# Fitting a nanobody to DNA polymerase III subunit chi

The site posed a problem of mixed chemistry: exposed aromatic rings and prolines lay among charged, mostly acidic side chains. A binder had to cover the greasy surface without stripping water from charges that had no partner. The target was DNA polymerase III subunit chi from Oceanospirillaceae, and the binder was a nanobody.

Target sequence: MLAYLPSQQRRQRGHIQAATDVLAARLSHHVASTLELVVCRFSRRPPVTRVNFYILGDTQESARLQFACRLIQQAVTRQKCDVLVQVDDEAQARALDELLWVFQPDAFVPHALLDPSGSIEEAPVHIGWHNDPGPHHQLLVNLSTQLPAFFARFERLSEVVVQQQDVLHYTREHYRHLRDRGYPITDHDMR

Starting nanobody: QVQLQESGGGLVQAGGSLRLSCAASGRTDDIDVMGWFRQAPGKEREFVAAIMLKSGSTKYVDSVKGRFTISRDNSKNTVYLEMNSLKPEDTAVYYCGAVQLRWSKDSEFDIDRYWGQGTQVTVSS

All structures and effects described here came from computational prediction, and real binding may differ. Residues are numbered sequentially along each chain, not by an antibody scheme. Each candidate was made from the current lead and compared with it.

## The aromatic patch and the CDR3 loop

Introducing Val99 to Thr into the binder's CDR3 sharply lowered its predicted affinity. Valine had rested against the target's Phe108 and Pro110, whereas the variant could not be placed reliably. Threonine has a similar shape but replaces a methyl with a hydroxyl, which may have been costly to bury in this setting.

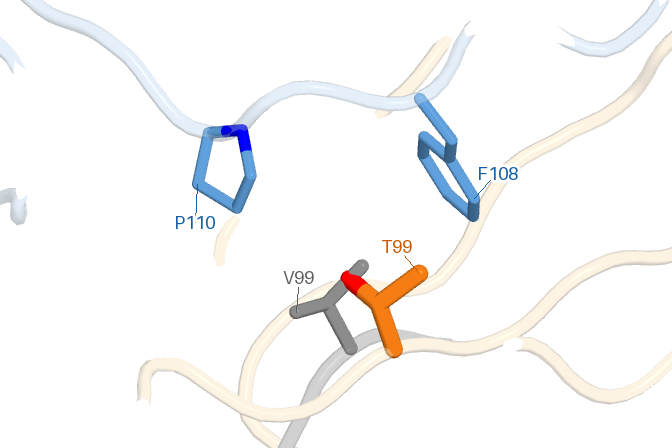
Val99 to Thr beside target Phe108 and Pro110, with the old side chain gray, the new one orange and target residues blue. Throughout, dashed lines are the polar contacts of just the one model drawn; some don't hold up in repeat predictions, and the text doesn't count them.

Lys105 to Tyr, also in CDR3, probably made a much worse binder. The lysine had no consistent target partner, so the contacts did not explain why the variant lacked a dependable pose.

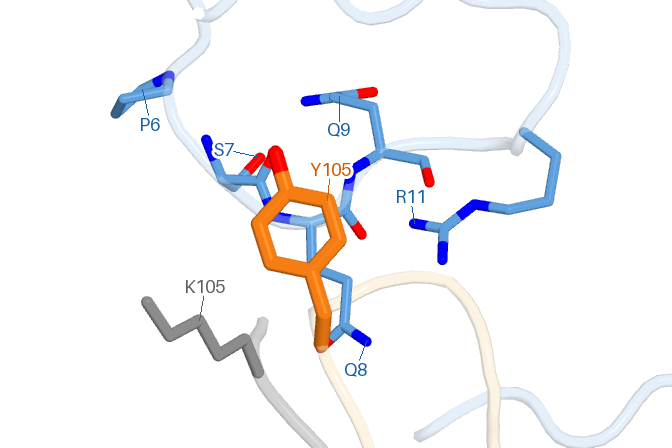
Lys105 to Tyr, laid onto the earlier pose, near target Gln8, Gln9 and Arg11.

The computed outcome of Val33 to Leu in CDR1 was a more stable complex, and this candidate became the lead. Leucine kept valine's contacts with the target's Phe108 and Pro110 and also reached Trp101. Its extra length plausibly covered more of this nonpolar patch.

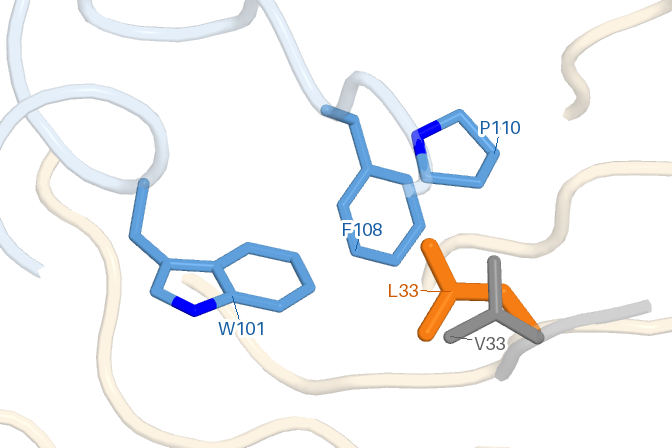
Val33 to Leu with target Trp101, Phe108 and Pro110.

The Ile111 to Val variant was expected to bind far less tightly than the current lead. This CDR3 isoleucine had leaned on the target's Lys80, and with valine no convincing pose emerged. The shorter side chain may have left the loop poorly supported.

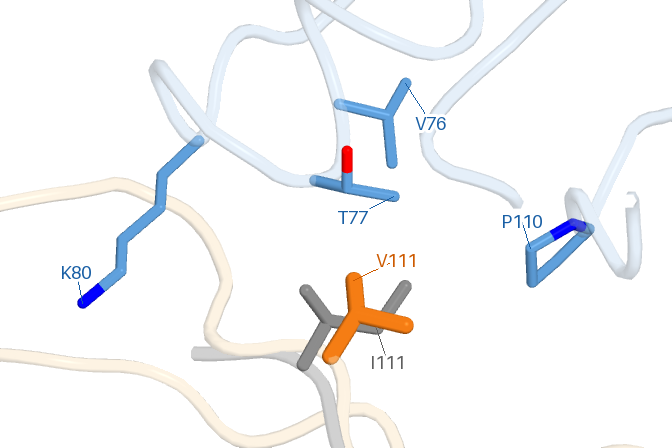
Ile111 to Val near target Val76, Thr77, Lys80 and Pro110.

Introducing Phe109 to Pro into CDR3 greatly reduced predicted affinity. The ring had nestled among the target's Val76, Lys80, Cys81, Asp82 and Pro124, while the proline variant had no reliable placement. Proline is smaller and restricts the backbone, and this lead may have been unable to absorb either difference.

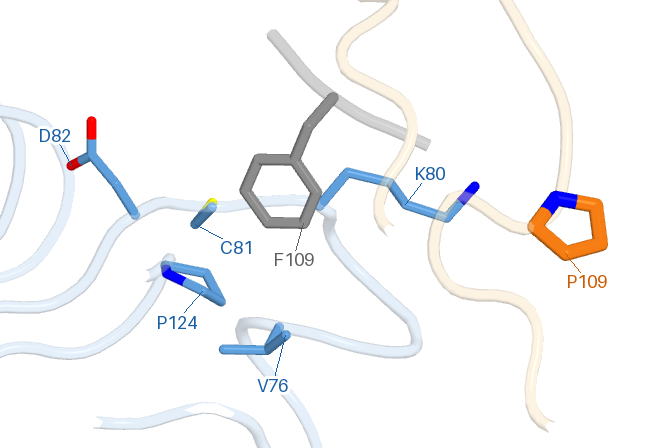
Phe109 to Pro, laid onto the earlier pose, with target Val76, Lys80, Cys81, Asp82 and Pro124.

Val99 to Thr, now tried alongside Leu33, was probably a neutral change and was not kept. Where valine had touched the target's Phe108 and Pro110, threonine stayed against Pro110 and hydrogen-bonded to the Phe108 backbone. Binder Ala50, Met52 and Ile111 also gained contacts. Leu33 may have steadied the interface enough for the hydroxyl to find a partner, so the cost of a mutation depended on its background.

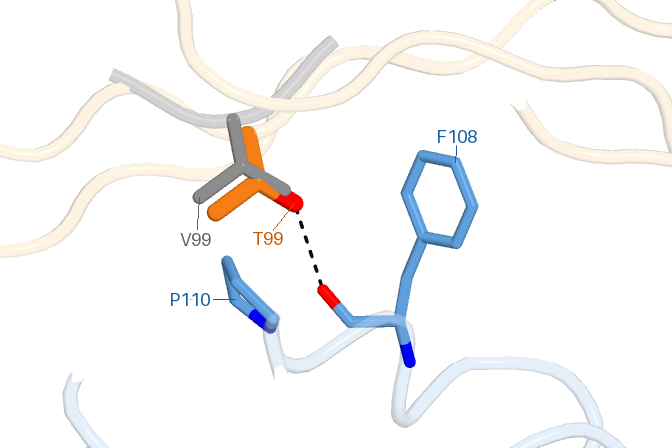
Val99 to Thr in the Leu33 background, with target Phe108 and Pro110.

The modelled outcome of Arg113 to Val was a strongly destabilized complex. This CDR3 arginine had hydrogen-bonded to the backbone of the target's Ala107, and the variant's position was uncertain. Valine's side chain cannot donate such a bond, and removing a positive charge may also have hurt near an acidic surface.

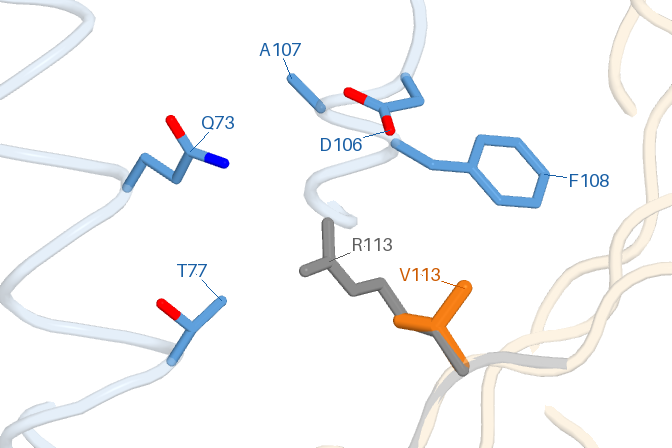
Arg113 to Val, laid onto the earlier pose, near target Asp106, Ala107 and Phe108.

## The patch and its charged rim

A variant combining Leu33 to Arg, Met52 to Phe, Gly97 to Leu and Val99 to Ala was predicted to bind much less tightly. The nanobody adopted a different pose: Arg33 bonded to the backbone of the target's Met190 and Arg191, and Phe52 lay against its Gly57 and Asp58, away from Met52's old partner, Glu121. Binder positions 97 and 99 lost touch with the target. A charge facing the aromatic patch was a plausible cause, but no mutation was isolated.

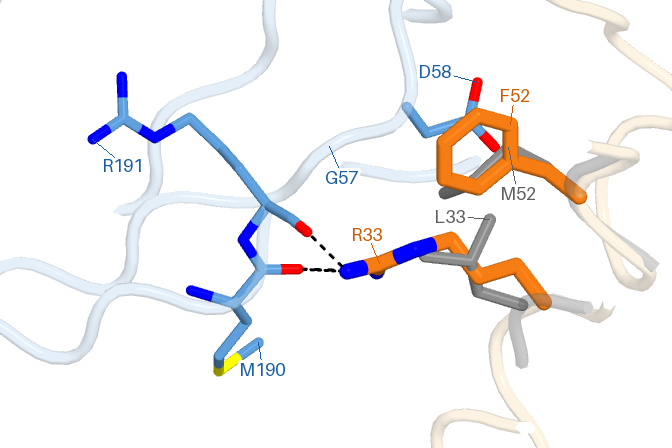
Leu33 to Arg and Met52 to Phe, with the old binder laid onto the new pose, near target Gly57, Asp58, Met190 and Arg191.

Introducing Leu33 to Phe, Trp103 to Tyr, Asp106 to Ser and Ser107 to Arg lowered the binder's predicted affinity steeply. Phe33 kept leucine's partners, but Tyr103 lost tryptophan's hydrogen bond to the target's Glu122 and only grazed its Ala123 and Pro124. Ser106 gave up a faint contact with target His137, while Arg107 kept a hydrogen bond to it. Binder Arg113 also lost its backbone bond. The blame could not be apportioned.

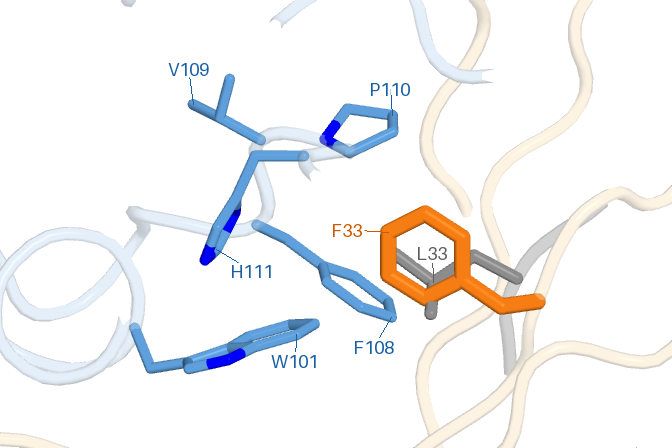
Leu33 to Phe among target Trp101, Phe108 and Pro110.

Trp103 to Arg in CDR3 probably gave a better binder, and it was carried forward. Tryptophan had hydrogen-bonded to the target's Glu122 and covered its Ala123 and Pro124; arginine instead formed a salt bridge with its Asp82. On this acidic rim, a complementary charge apparently outweighed the lost packing, including that of binder Leu101 against target Pro110.

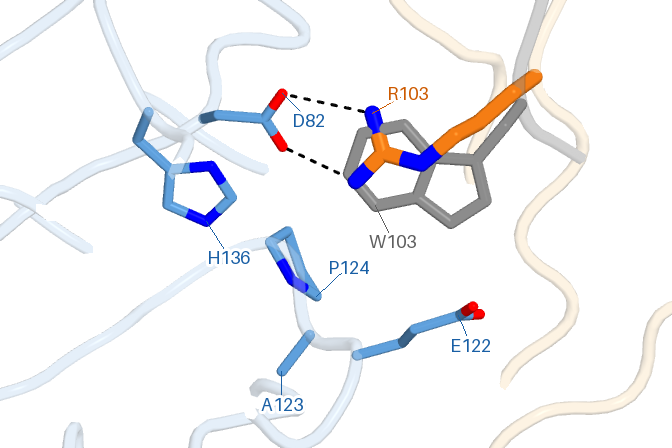
Trp103 to Arg with target Asp82, Glu122, Ala123 and Pro124.

The predicted outcome of Leu33 to Ile, Ser57 to Pro, Arg103 to Leu and Phe109 to Tyr together was a far less stable complex, with no trustworthy pose. Leucine could not keep the salt bridge to target Asp82, nor proline the hydrogen bond to target Glu121. The other mutations reshaped nonpolar contacts, so any of these changes might have contributed.

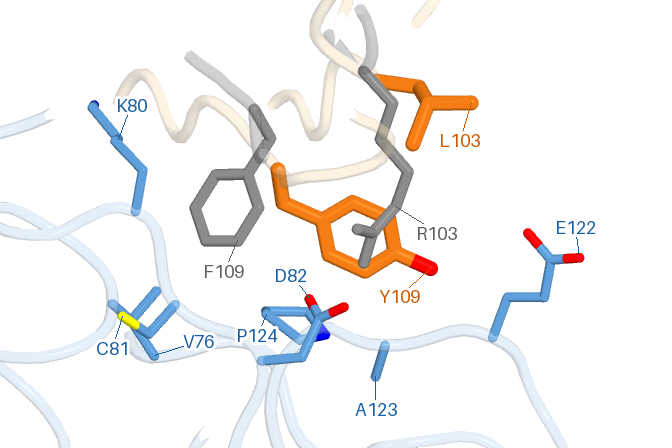
Phe109 to Tyr and Arg103 to Leu near target Lys80, Asp82, Glu122 and Pro124.

The variant with Gly35 to Val, Ser55 to Ile, Lys59 to Leu and Asp110 to Tyr was expected to bind much more weakly. It could not be docked convincingly. In CDR2, Ser55 had hydrogen-bonded to the target's Glu121 and Lys59 had paired with its Asp97, roles that hydrocarbon side chains cannot fill. Binder Gly35 and Asp110 had only brushed target Phe108 and Lys80, respectively, and their replacements may have been too bulky.

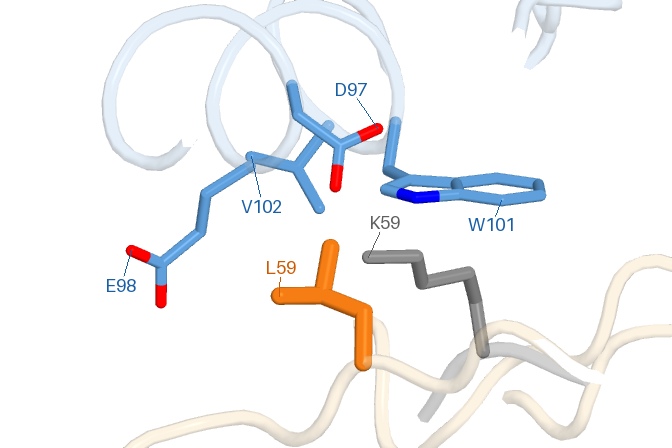
Lys59 to Leu near target Asp97, Glu98, Trp101 and Val102.

## The surface around target Pro110

Introducing Leu33 to Tyr cut the binder's predicted affinity heavily. Tyrosine met the same target residues, Trp101, Phe108 and Pro110, but contacts shifted elsewhere. Binder Lys54 lost its salt bridge to target Glu122 as Arg103 gained one, and binder Phe109 left target Val76. The larger, rigid ring may have pushed the surrounding loops out of their best fit.

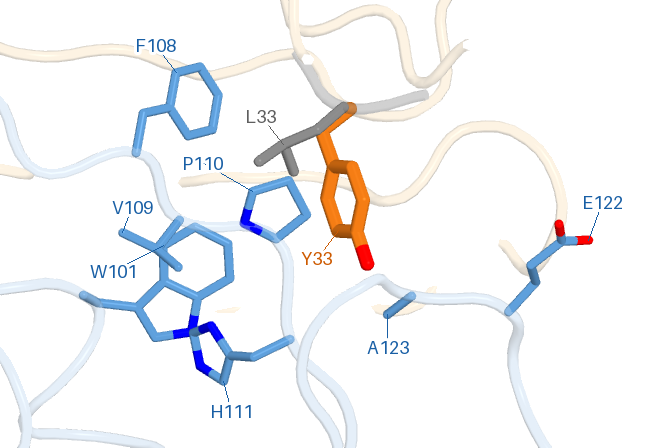
Leu33 to Tyr with target Trp101, Phe108, Pro110 and His111.

Ile111 to Leu was probably neutral for binding, and the lead kept isoleucine. In this lead, isoleucine touched the target's Val76, Thr77 and Lys80, whereas leucine turned to its Pro110. Taken with the valine result, this suggested that nonpolar bulk mattered more than exact branching.

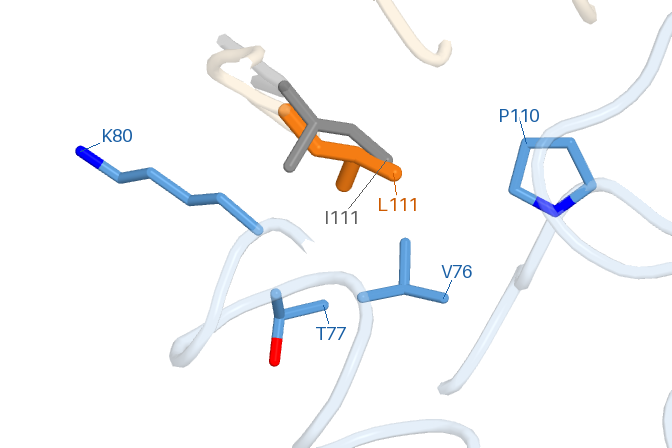
Ile111 to Leu between target Val76, Thr77, Lys80 and Pro110.

The computed outcome of Leu33 to Ile, Ala50 to Phe, Ser55 to Lys and Ala98 to Val was severe destabilization, with no credible pose. Binder Ala50 had sat against the target's Trp101 and Ala98 had skimmed its Phe108, so larger side chains may have crowded the patch. Ser55's bond to target Glu121 and Leu33's fit were altered too, leaving the cause unresolved.

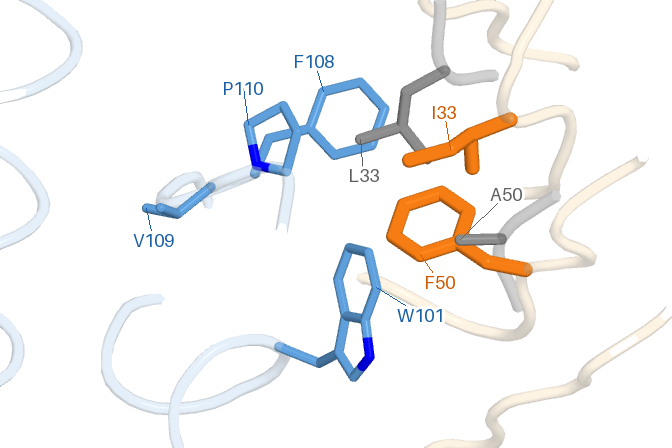
Leu33 to Ile and Ala50 to Phe with target Trp101, Phe108 and Pro110.

The variant with Asp32 to Asn, Met52 to Tyr, Lys105 to Ser and Phe109 to Pro was predicted to bind more tightly and became the lead. Unlike the unengaged aspartate, Asn32 hydrogen-bonded to the backbone of target Glu122. Methionine had touched only target Glu121, but Tyr52 also covered Pro110 and Ala123 and bonded to the His111 backbone. Binder position 105 still had no steady partner, and Ser57 lost its bond to Glu121.

Pro109 kept most of phenylalanine's neighbors, apart from target Val76. Proline had fared badly alone in an earlier lead, so the new contacts or the intervening Arg103 may have compensated for it. The gain belonged to the combination.

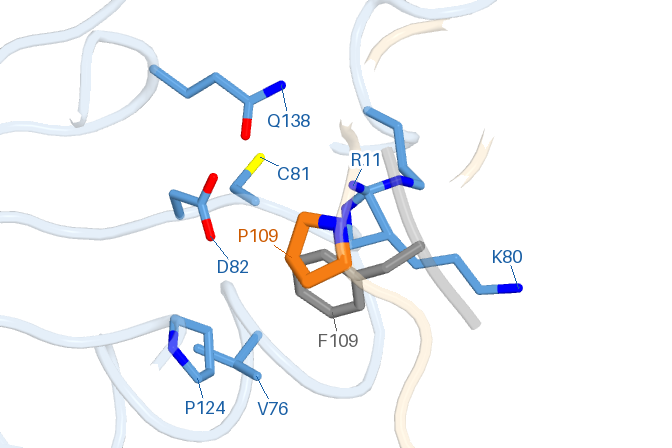
Phe109 to Pro with target Val76, Lys80, Cys81, Asp82 and Pro124.

Introducing Asn32 to His, Leu33 to Phe, Ala50 to Gln and Tyr52 to Phe greatly lowered predicted affinity. His32 kept the backbone bond to target Glu122 and Gln50 still met target Trp101, but Phe33 lost that tryptophan. Lacking a hydroxyl, Phe52 made no bond to target His111 and touched only Glu121. Several framework contacts also disappeared. This was consistent with a useful role for Tyr52, though it did not isolate one.

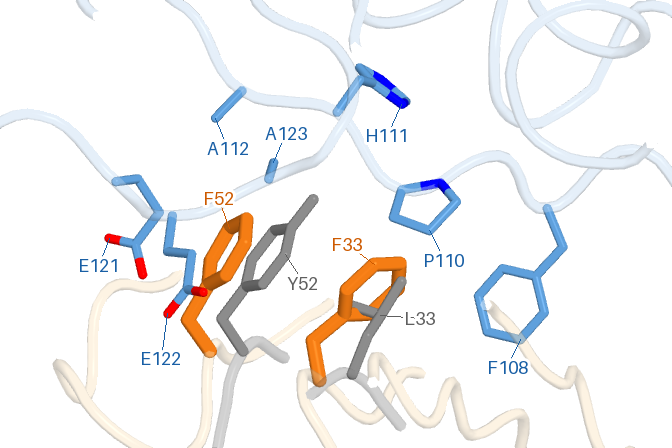
Tyr52 to Phe and Leu33 to Phe with target Phe108, Pro110, His111 and Glu121.

## What the site asked of a binder

The best design carried Asp32 to Asn, Val33 to Leu, Met52 to Tyr, Trp103 to Arg, Lys105 to Ser and Phe109 to Pro. It was predicted to bind far better than the starting nanobody, with a confidently modelled interface.

Final nanobody: QVQLQESGGGLVQAGGSLRLSCAASGRTDDINLMGWFRQAPGKEREFVAAIYLKSGSTKYVDSVKGRFTISRDNSKNTVYLEMNSLKPEDTAVYYCGAVQLRRSSDSEPDIDRYWGQGTQVTVSS

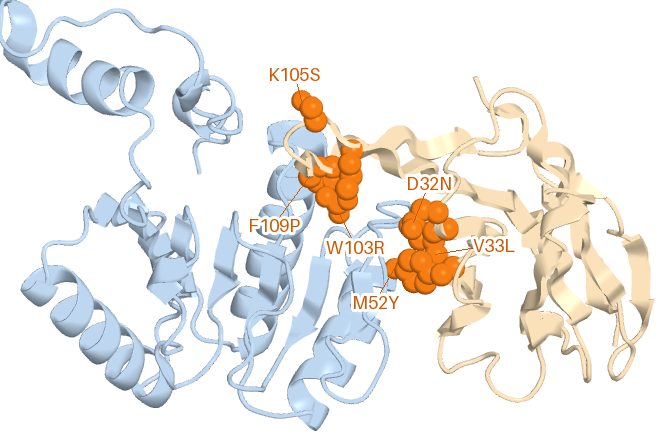
The final complex, with the target pale blue, the binder pale orange and side chains that differ from the start as orange spheres.

The predictions favored a fitted nonpolar cover over the target's Trp101, Phe108 and Pro110. Binder Leu33 supplied it, together with Ala50, Val99 and the framework's Phe37, Phe47 and Trp115. Binder position 111 suited isoleucine or leucine.

Around that center, they favored positive charges and hydrogen-bond donors. Binder Arg103 paired with target Asp82 and Lys59 with Asp97, while Ser55 bonded to Glu121. Binder Arg113, Tyr52 and Asn32 reached the target backbone, although the last two were supported only in combination.

The predictions argued against aromatic bulk at binder position 33, shortening Ile111, replacing Arg113 with valine and placing tyrosine at 105. Combinations that crowded the patch or made the rim greasy also fared poorly. Thr99 and Pro109 were tolerated only in some backgrounds, so neither should be assumed to transfer to another design.